The target was the A-kinase anchor protein 7-like phosphoesterase domain-containing protein from a Gracilibacteria bacterium.

Target sequence: MIKTSQFIGLKQKVEYFANIFIEIKDLLGDKEKEILEFQNPLSLHITVYYLPGKTTEIENKKIKDLIDTISQQKIKISMKKLEYFGDKIAYISYDDFENLEKINNFLKSKFNEYNAIIDNSYISFIPHTTLFKIKDYGKFLQYKNDIENIVEKNIKKIQKSDFIENFHLYAVNSTFTPELQVITY

Starting minibinder sequence: MDEKLLKLFGKRLKDPVFARLFFNEDSQELANELIKALKKLVDKGASDEEIDKVFDEYQKKFLKEAGFKV

Modelled complex:
């Protein structure tokens, strides 16, 4: 059983993020292992709607129909900068995500209707792409500015919207698994 | 880092076996060796074919280190 968590989201094209990963790895050298753990570049994504274990109880056809519907929307977002959840997770934040926020609200409404998941309307939608887990925050701070400069430099080279793929339902064993599994019907 | 080298890494990172092994915490030393070797080759003006051969050699080393038969 591979389904420990599922989400509807947008997979990222690895070629747009590869420079960030390689340059950070080159910066840290043999210090990398004690400071951070990279997300597998093939697992980069933006989560739009989180579904903890629900798809085994919901017909995949209903999920596919929702994905077909939201895939008609033109997605317009832009990368902003490296930000952090506490002292543990470093991620790319986004600007210009009004379209994605509307899709998140639509999905919240539909899943409340379909599977009785009580949606917490007080939780803000914060689109993000996790790059790495911080293992030792104190040591990370010694490189933080250099790492932020690497991210900023490479984000400036990326044209808006070209870095994302289409919407899919994904399964993931953990945030840092080596691969995302596309769930098809 | 040289843009040619970054493009070649980007192509290789689309391979899930390479990506998994190259970013594996246990393979960090070998991954750093690869980066240094490739930077040296690019500095010497090595061909794409020569660079690809080094990528292939290190992929075999990654597999052996992880306990796979090559």
């Amino acid at each position: 059983m591979i389904k420990t968590s599922q989400f509807i989201g947008l997979k990222q094209k690895v070629e747009y993020f590869a420079n960030i990963f390689i340059e950070i790895k080159d910066l840290l050298g043999d210090k990398e292992k004690e400071i951070l753990e990279f997300q597998n570049p093939l697992s980069l994504h933006i989560t739009v709607y989180y579904l903890p274990g629900k798809t085994t109880e919901i017909e995949n056809k209903k999920i596919k129909d929702l994905i077909d519907t939201i895939s008609q929307q033109k997605i317009k977002i832009s990368m902003k900068k490296l930000e952090y959840f506490g002292d543990k997770i470093a991620y790319i934040s986004y600007d210009d995500f009004e379209n994605l926020e509307k899709i998140n609200n639509f999905l919240k409404s539909k899943f409340n209707e379909y599977n009785a998941i009580i949606d917490n309307s007080y939780i803000s939608f914060i689109p993000h792409t996790t790059l790495f887990k911080i293992k030792d925050y104190g040591k990370f701070l010694q490189y933080k500015n250099d790492i932020e400069n690497i991210v900023e430099k490479n984000i400036k080279k990326i044209q808006k919207s070209d870095f994302i793929e289409n919407f899919h339902l994904y399964a993931v064993n953990s945030t840092f698994t080596p691969e995302l599994q596309v769930i098809t019907y | 880092m040289d843009e040619k080298l970054l493009k070649l890494f980007g192509k290789r990172l689309k391979d899930p076996v390479f990506a998994r092994l190259f970013f594996n915490e246990d393979s960090q030393e070998l991954a750093n060796e690869l980066i240094k070797a490739l930077k040296k080759l690019v500095d010497k003006g090595a061909s794409d074919e020569e660079i690809d051969k080094v990528f292939d050699e290190y992929q075999k080393k990654f597999l052996k280190e992880a306990g796979f038969k090559v």

All structures and binding outcomes described here were predicted by computation, and none was measured.

Round 1 changed binder aspartate 15 to methionine, at a loop position that grazed target Leu42. Predicted affinity went down, and the starting design remained the current lead. The variant had no reliable pose, and the faint original contact did not explain the loss.

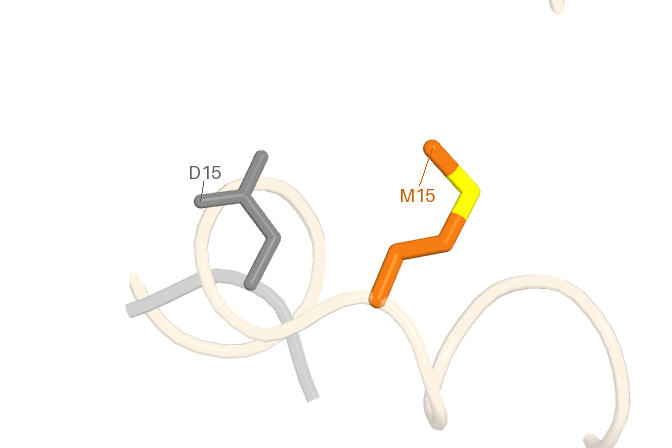
Aspartate 15 to methionine, with the old side chain gray and the new one orange; target residues, blue in close-ups, were too distant to draw. Dashes in these pictures mark polar contacts in a single prediction; the text goes by what most predictions agree on, which may be fewer bonds.

Round 2 changed alanine 19 to serine in helix 2 and alanine 31 to serine in helix 3. The first alanine had rested against target Leu42, and the second had just reached target Lys25. The pair made the binder stickier in the prediction and was carried forward. Ser19 kept the Leu42 contact, Ser31 formed a hydrogen bond to target Lys25, and binder Ile35 lost contact with target Asp26. A small hydroxyl suits a lysine neighbor and may have helped, although neither mutation was tested alone.

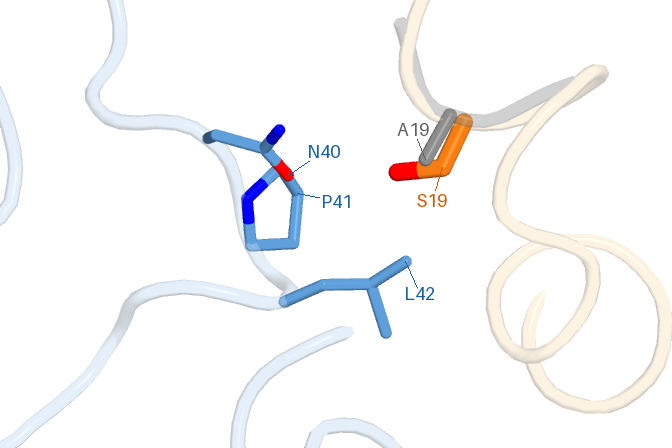
Alanine 19 to serine, beside target Asn40, Pro41 and Leu42.

Round 3 combined glutamate 25 to lysine with glutamine 59 to leucine. Loop residue Glu25 had touched target Lys33 and formed a salt bridge with target Lys135, near the like-charged target Glu37; Gln59, in helix 4, had no steady contact. Placed in the current lead, the pair shifted predicted binding very unfavorably and was dropped. No dependable pose emerged. Loss of the salt bridge was one possible cause, but the two effects could not be separated.

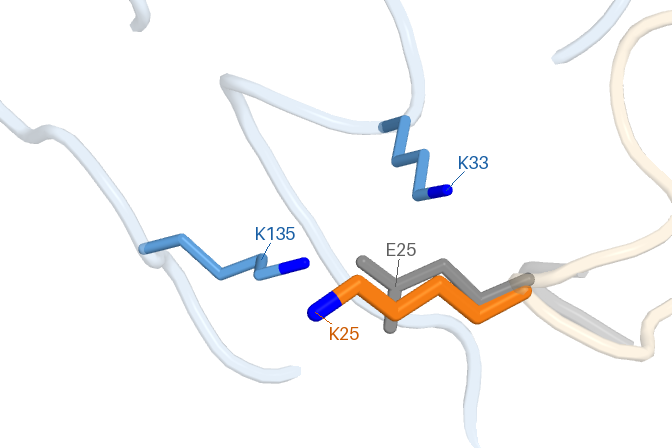
Glutamate 25 to lysine, overlaid on the earlier pose, with target Lys33 and Lys135.

Round 4 returned serine 19 to alanine, beside target Leu42, and changed phenylalanine 23 to tyrosine. Phe23, in helix 2, had nestled among target Phe21, Phe38 and Pro41. Against the current lead, the variant was predicted to bind far more weakly. Its placement was uncertain, but burying a hydroxyl in that nonpolar patch was a plausible cost.

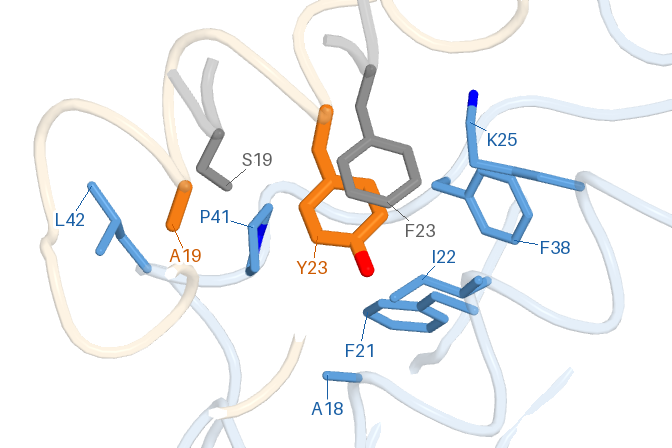
Phenylalanine 23 to tyrosine and serine 19 to alanine, with target residues including Phe21, Phe38, Pro41 and Leu42.

Round 5 changed leucine 13 to phenylalanine and lysine 39 to arginine. Leu13, in helix 1, had contacted target Ala18 and Ile22, while Lys39, in helix 3, had formed a salt bridge with target Asp26. The predicted effect was to reduce binding. The pose was unresolved; since both mutations preserved chemical class, size or shape may have mattered.

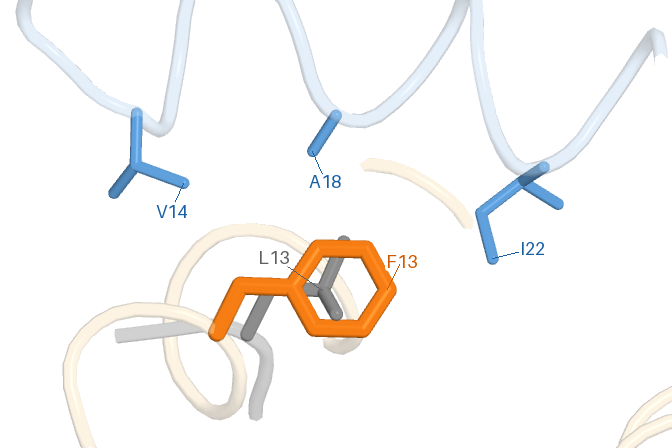
Leucine 13 to phenylalanine, near target Val14, Ala18 and Ile22.

Round 6 changed proline 16 to arginine, glutamate 25 to tryptophan and serine 31 to alanine. Pro16, in helix 2, had leaned on target Leu42, Glu25 had engaged target Lys33 and Lys135, and Ser31 had hydrogen-bonded to target Lys25. Computed affinity fell. No reliable pose apportioned the loss, although the mutations removed groups needed for a salt bridge and a hydrogen bond.

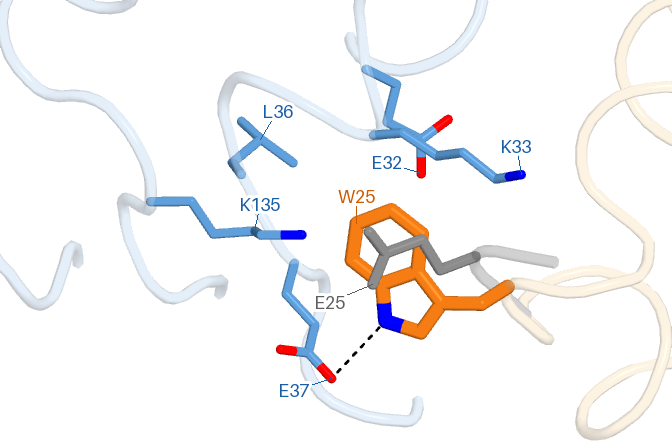
Glutamate 25 to tryptophan, among target Glu32, Lys33, Leu36, Glu37 and Lys135.

Round 7 changed only proline 16 to leucine, at the contact with target Leu42. This rendered the modelled binder far less sticky. The complex was poorly defined, but because leucine is also nonpolar, the result suggested a role for proline's compact ring or backbone constraint.

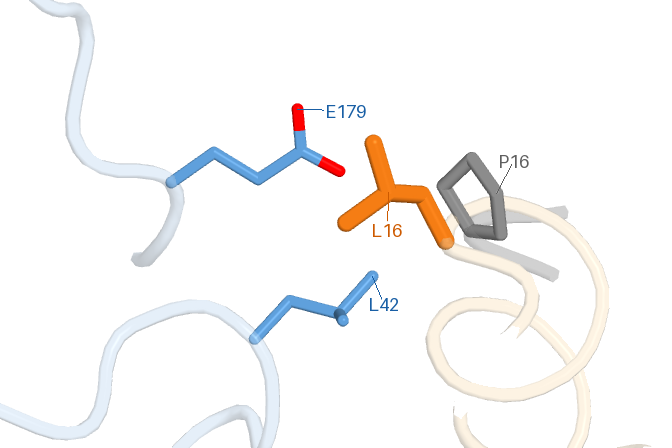
Proline 16 to leucine, overlaid on the earlier pose, with target Leu42 and Glu179.

Round 8 paired serine 19 to leucine with phenylalanine 22 to asparagine, both in helix 2. Ser19 had touched target Leu42, and Phe22 had lain against target Ile22 and Lys25. In the current lead, the pair produced a large unfavorable shift in predicted binding. There was no trustworthy pose; crowding at position 19 and lost nonpolar contact at 22 were both possible.

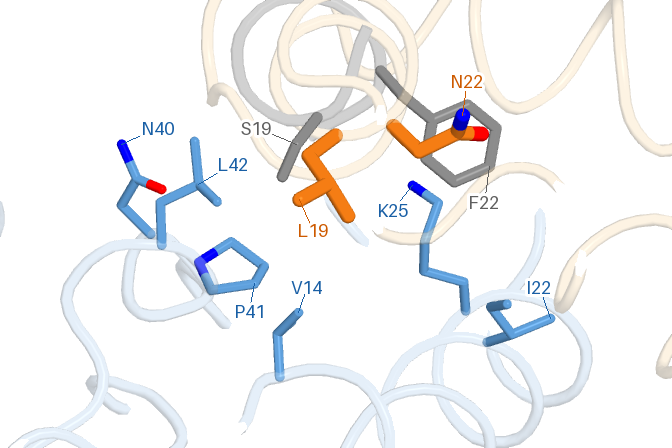
Serine 19 to leucine and phenylalanine 22 to asparagine, with target residues including Ile22, Lys25, Asn40 and Leu42.

Round 9 changed leucine 13 to aspartate, phenylalanine 23 to isoleucine and glutamate 25 to lysine. Their target partners had included Ala18 and Ile22 for Leu13, Phe21 and Phe38 for Phe23, and Lys135 for Glu25. Compared with the current lead, the variant was expected to bind much more weakly. It could not be placed reliably. A charge facing nonpolar residues and a missing aromatic ring could each have contributed.

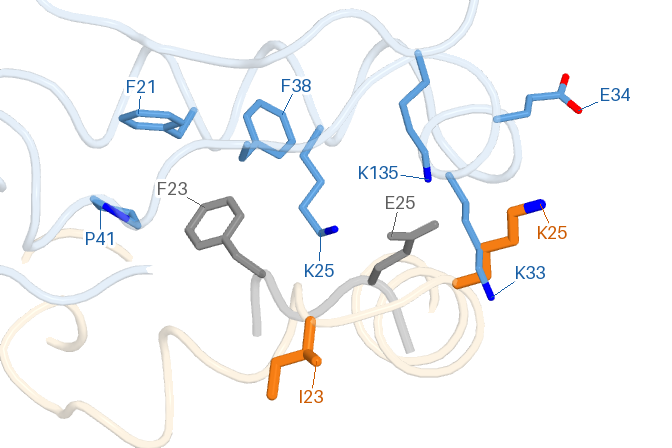
Phenylalanine 23 to isoleucine and glutamate 25 to lysine, overlaid on the earlier pose, with target residues including Phe21, Phe38 and Lys135.

Round 10 changed proline 16 to alanine, glutamine 28 to arginine and isoleucine 35 to tyrosine. Pro16 had touched target Leu42. In helix 3, Gln28 had contacted target Glu32 and Lys33 and hydrogen-bonded to the backbone of Gly29 and Lys33, while Ile35 had met target Lys25. The combined effect was a sharp reduction in predicted binding. No clear pose remained; losing the proline, costly in round 7, was one candidate cause.

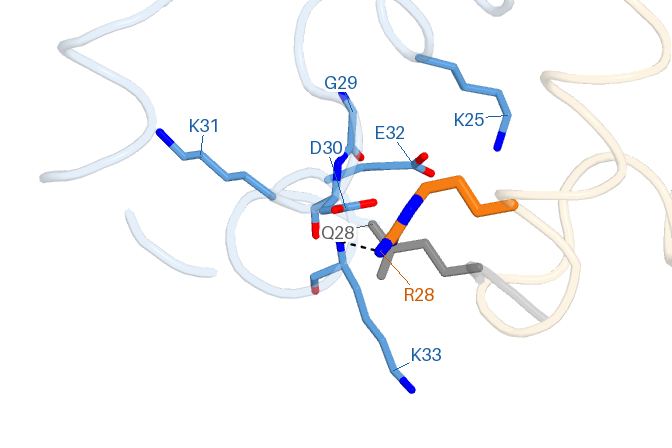
Glutamine 28 to arginine, with target Lys25 and Gly29 through Lys33.

Round 11 changed phenylalanine 9 to tyrosine and aspartate 26 to glutamate. Phe9, in helix 1, had rested on target Ile22, and the binder's loop residue Asp26 had brushed target Lys33. Predicted affinity dropped. The pose was uncertain, although a hydroxyl may have been a poor match for the target isoleucine.

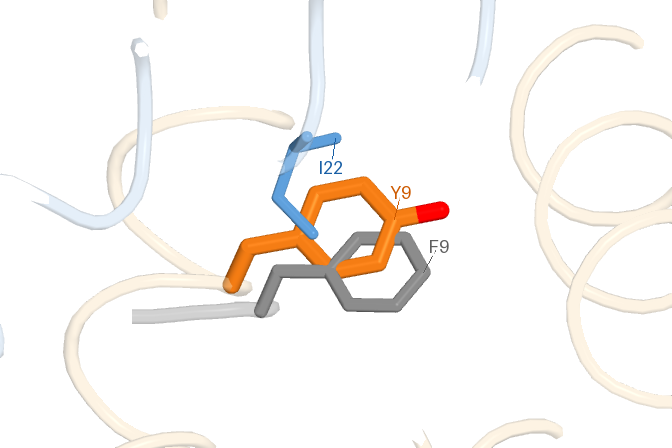
Phenylalanine 9 to tyrosine, beside target Ile22.

Round 12 tested aspartate 26 to glutamate alone, at the same glancing contact with target Lys33. It left the modelled binder about as sticky as before and was not retained. Glu26 had no steady partner, and binder Ile35 regained contact with target Asp26. This pointed to the tyrosine as the likely liability in round 11.

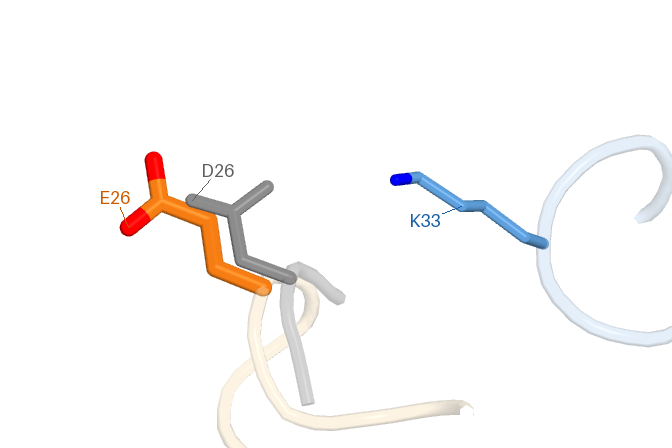
Aspartate 26 to glutamate, near target Lys33.

Round 13 changed aspartate 2 to serine, glutamate 25 to lysine and glutamine 28 to threonine. Loop residue Asp2 had lacked a steady contact, Glu25 had sat by target Lys33, Glu37 and Lys135, and Gln28 had engaged target Gly29, Glu32 and Lys33. Together, the mutations shifted predicted binding favorably, and the variant became the current lead. Binder Lys25 now lay against target Glu37, while Thr28 touched target Glu32 without the former backbone hydrogen bonds. Binder Lys36 gained a salt bridge to target Asp30, and Ile35 contacted target Asp26. Relief of repulsion near Glu37 may have helped, but the same lysine had appeared in two much poorer variants, so any benefit seemed to depend on the accompanying mutations.

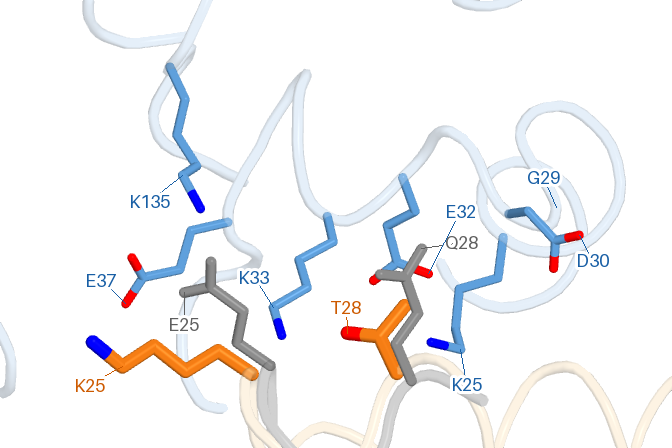
Glutamine 28 to threonine and glutamate 25 to lysine, with target residues including Glu32, Lys33, Glu37 and Lys135.

Round 14 changed phenylalanine 22 to methionine, where the ring had contacted target Ile22 and Lys25. Against the current lead, the variant was predicted to bind far more tightly, and it took over that role. Met22 lay against target Lys25 and made a backbone hydrogen bond to it. Binder Ser19 hydrogen-bonded to target Asn40 while touching Leu42, and Phe23 reached target Ile22, although Ile35 lost target Asp26. The flexible, still nonpolar side chain probably let helix 2 settle more closely.

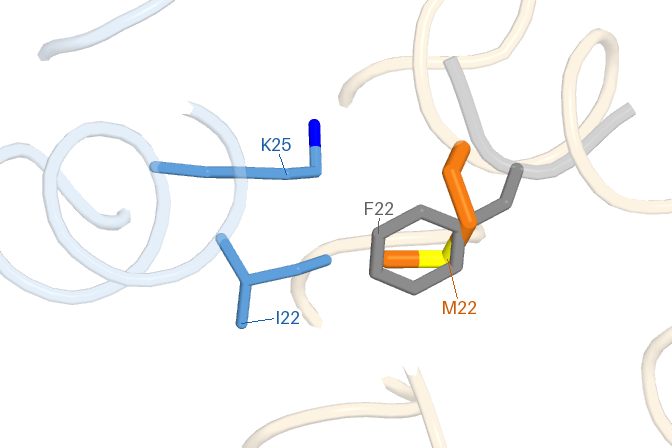
Phenylalanine 22 to methionine, with target Ile22 and Lys25.

Round 15 changed proline 16 to tyrosine and arginine 20 to tyrosine in helix 2. Pro16 had met target Leu42, while Arg20 had touched target Pro178 and formed a salt bridge with Glu179. The predicted effect was to reduce binding greatly. No reliable pose was found, but the loss of the proline or of the charge pair could have accounted for the decline.

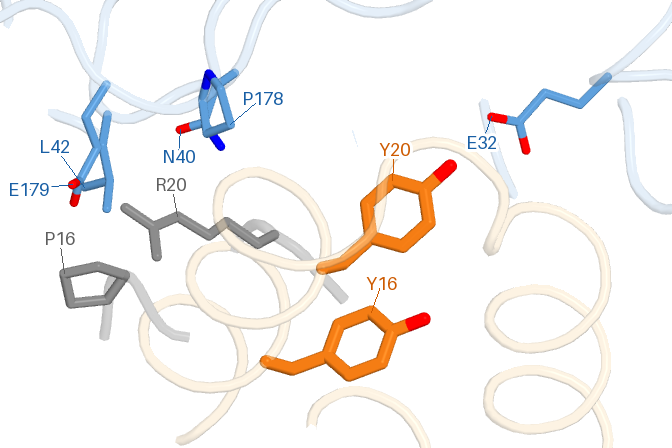
Arginine 20 to tyrosine and proline 16 to tyrosine, overlaid on the earlier pose, with target residues including Leu42, Pro178 and Glu179.

Round 16 changed leucine 6 to phenylalanine and proline 16 to histidine. Leu6, in helix 1, had fitted against target Asn19, Ile22 and Glu23, and Pro16 against target Leu42. Computed affinity fell steeply. The pose was undetermined; the decline was consistent with the other Pro16 replacements, and bulk at position 6 may have added to it.

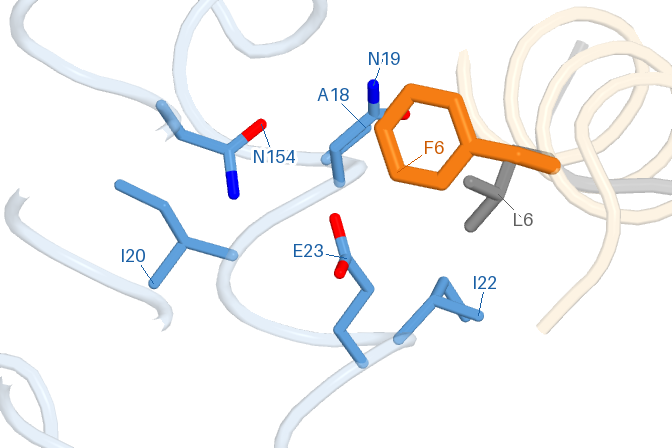
Leucine 6 to phenylalanine, overlaid on the earlier pose, with target residues including Asn19, Ile22 and Glu23.

Round 17 changed phenylalanine 9 to methionine, aspartate 15 to asparagine and lysine 36 to leucine. Phe9 had contacted target Ile22, Asp15 had skimmed target Leu42, and Lys36, in helix 3, had paired with target Asp30. The mutations made the binder far less sticky in the prediction. It adopted a different pose, with Asn15 against target Glu15 and no steady contact from Met9 or Leu36. Losing anchors on two helices may have allowed the movement.

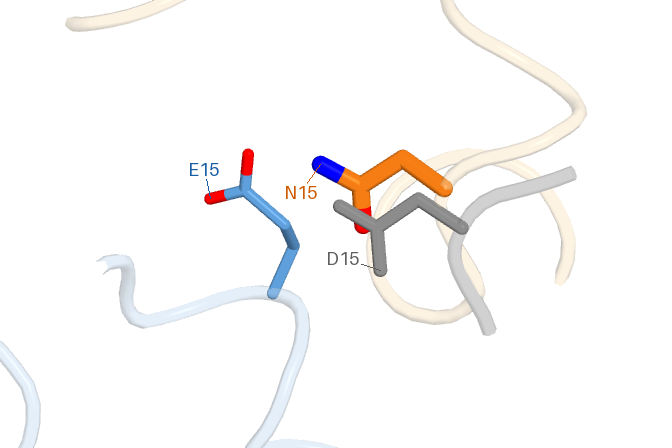
Aspartate 15 to asparagine, with the old binder overlaid on the new pose, beside target Glu15.

The best design overall came from round 14: MSEKLLKLFGKRLKDPVFSRLMFNKDSTELSNELIKALKKLVDKGASDEEIDKVFDEYQKKFLKEAGFKV

It carried Ser2, Ser19, Met22, Lys25, Thr28 and Ser31, had a confidently modelled interface, and was predicted to bind far better than the starting design.

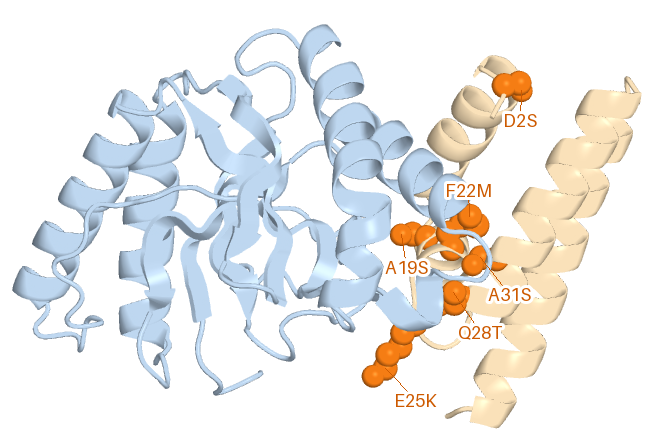
The final complex, with the target pale blue, the binder pale orange and side chains differing from the start as orange spheres.

The predictions favored nonpolar coverage of the target helix around Ile22 by binder Met1, Leu6, Phe9 and Leu13, with Phe23 against target Phe21, Phe38 and Pro41. The clearest preferences, each supported by a single mutation, were flexible methionine at binder position 22, proline at 16 and aspartate over methionine at 15. Small hydroxyl side chains at 19 and 31, favored as a pair, supplied hydrogen bonds to target Asn40 and Lys25, while binder Asn32 bonded to target Gly29 and Glu32. Positive side chains at binder positions 20, 36 and 39 matched target Glu179, Asp30 and Asp26, respectively. Binder Lys25 and Thr28 were favored only in a set with Ser2. The predictions disfavored replacing Pro16 and, less certainly because those mutations came in groups, adding bulk or polarity to the nonpolar face or removing the charges at 20 and 36.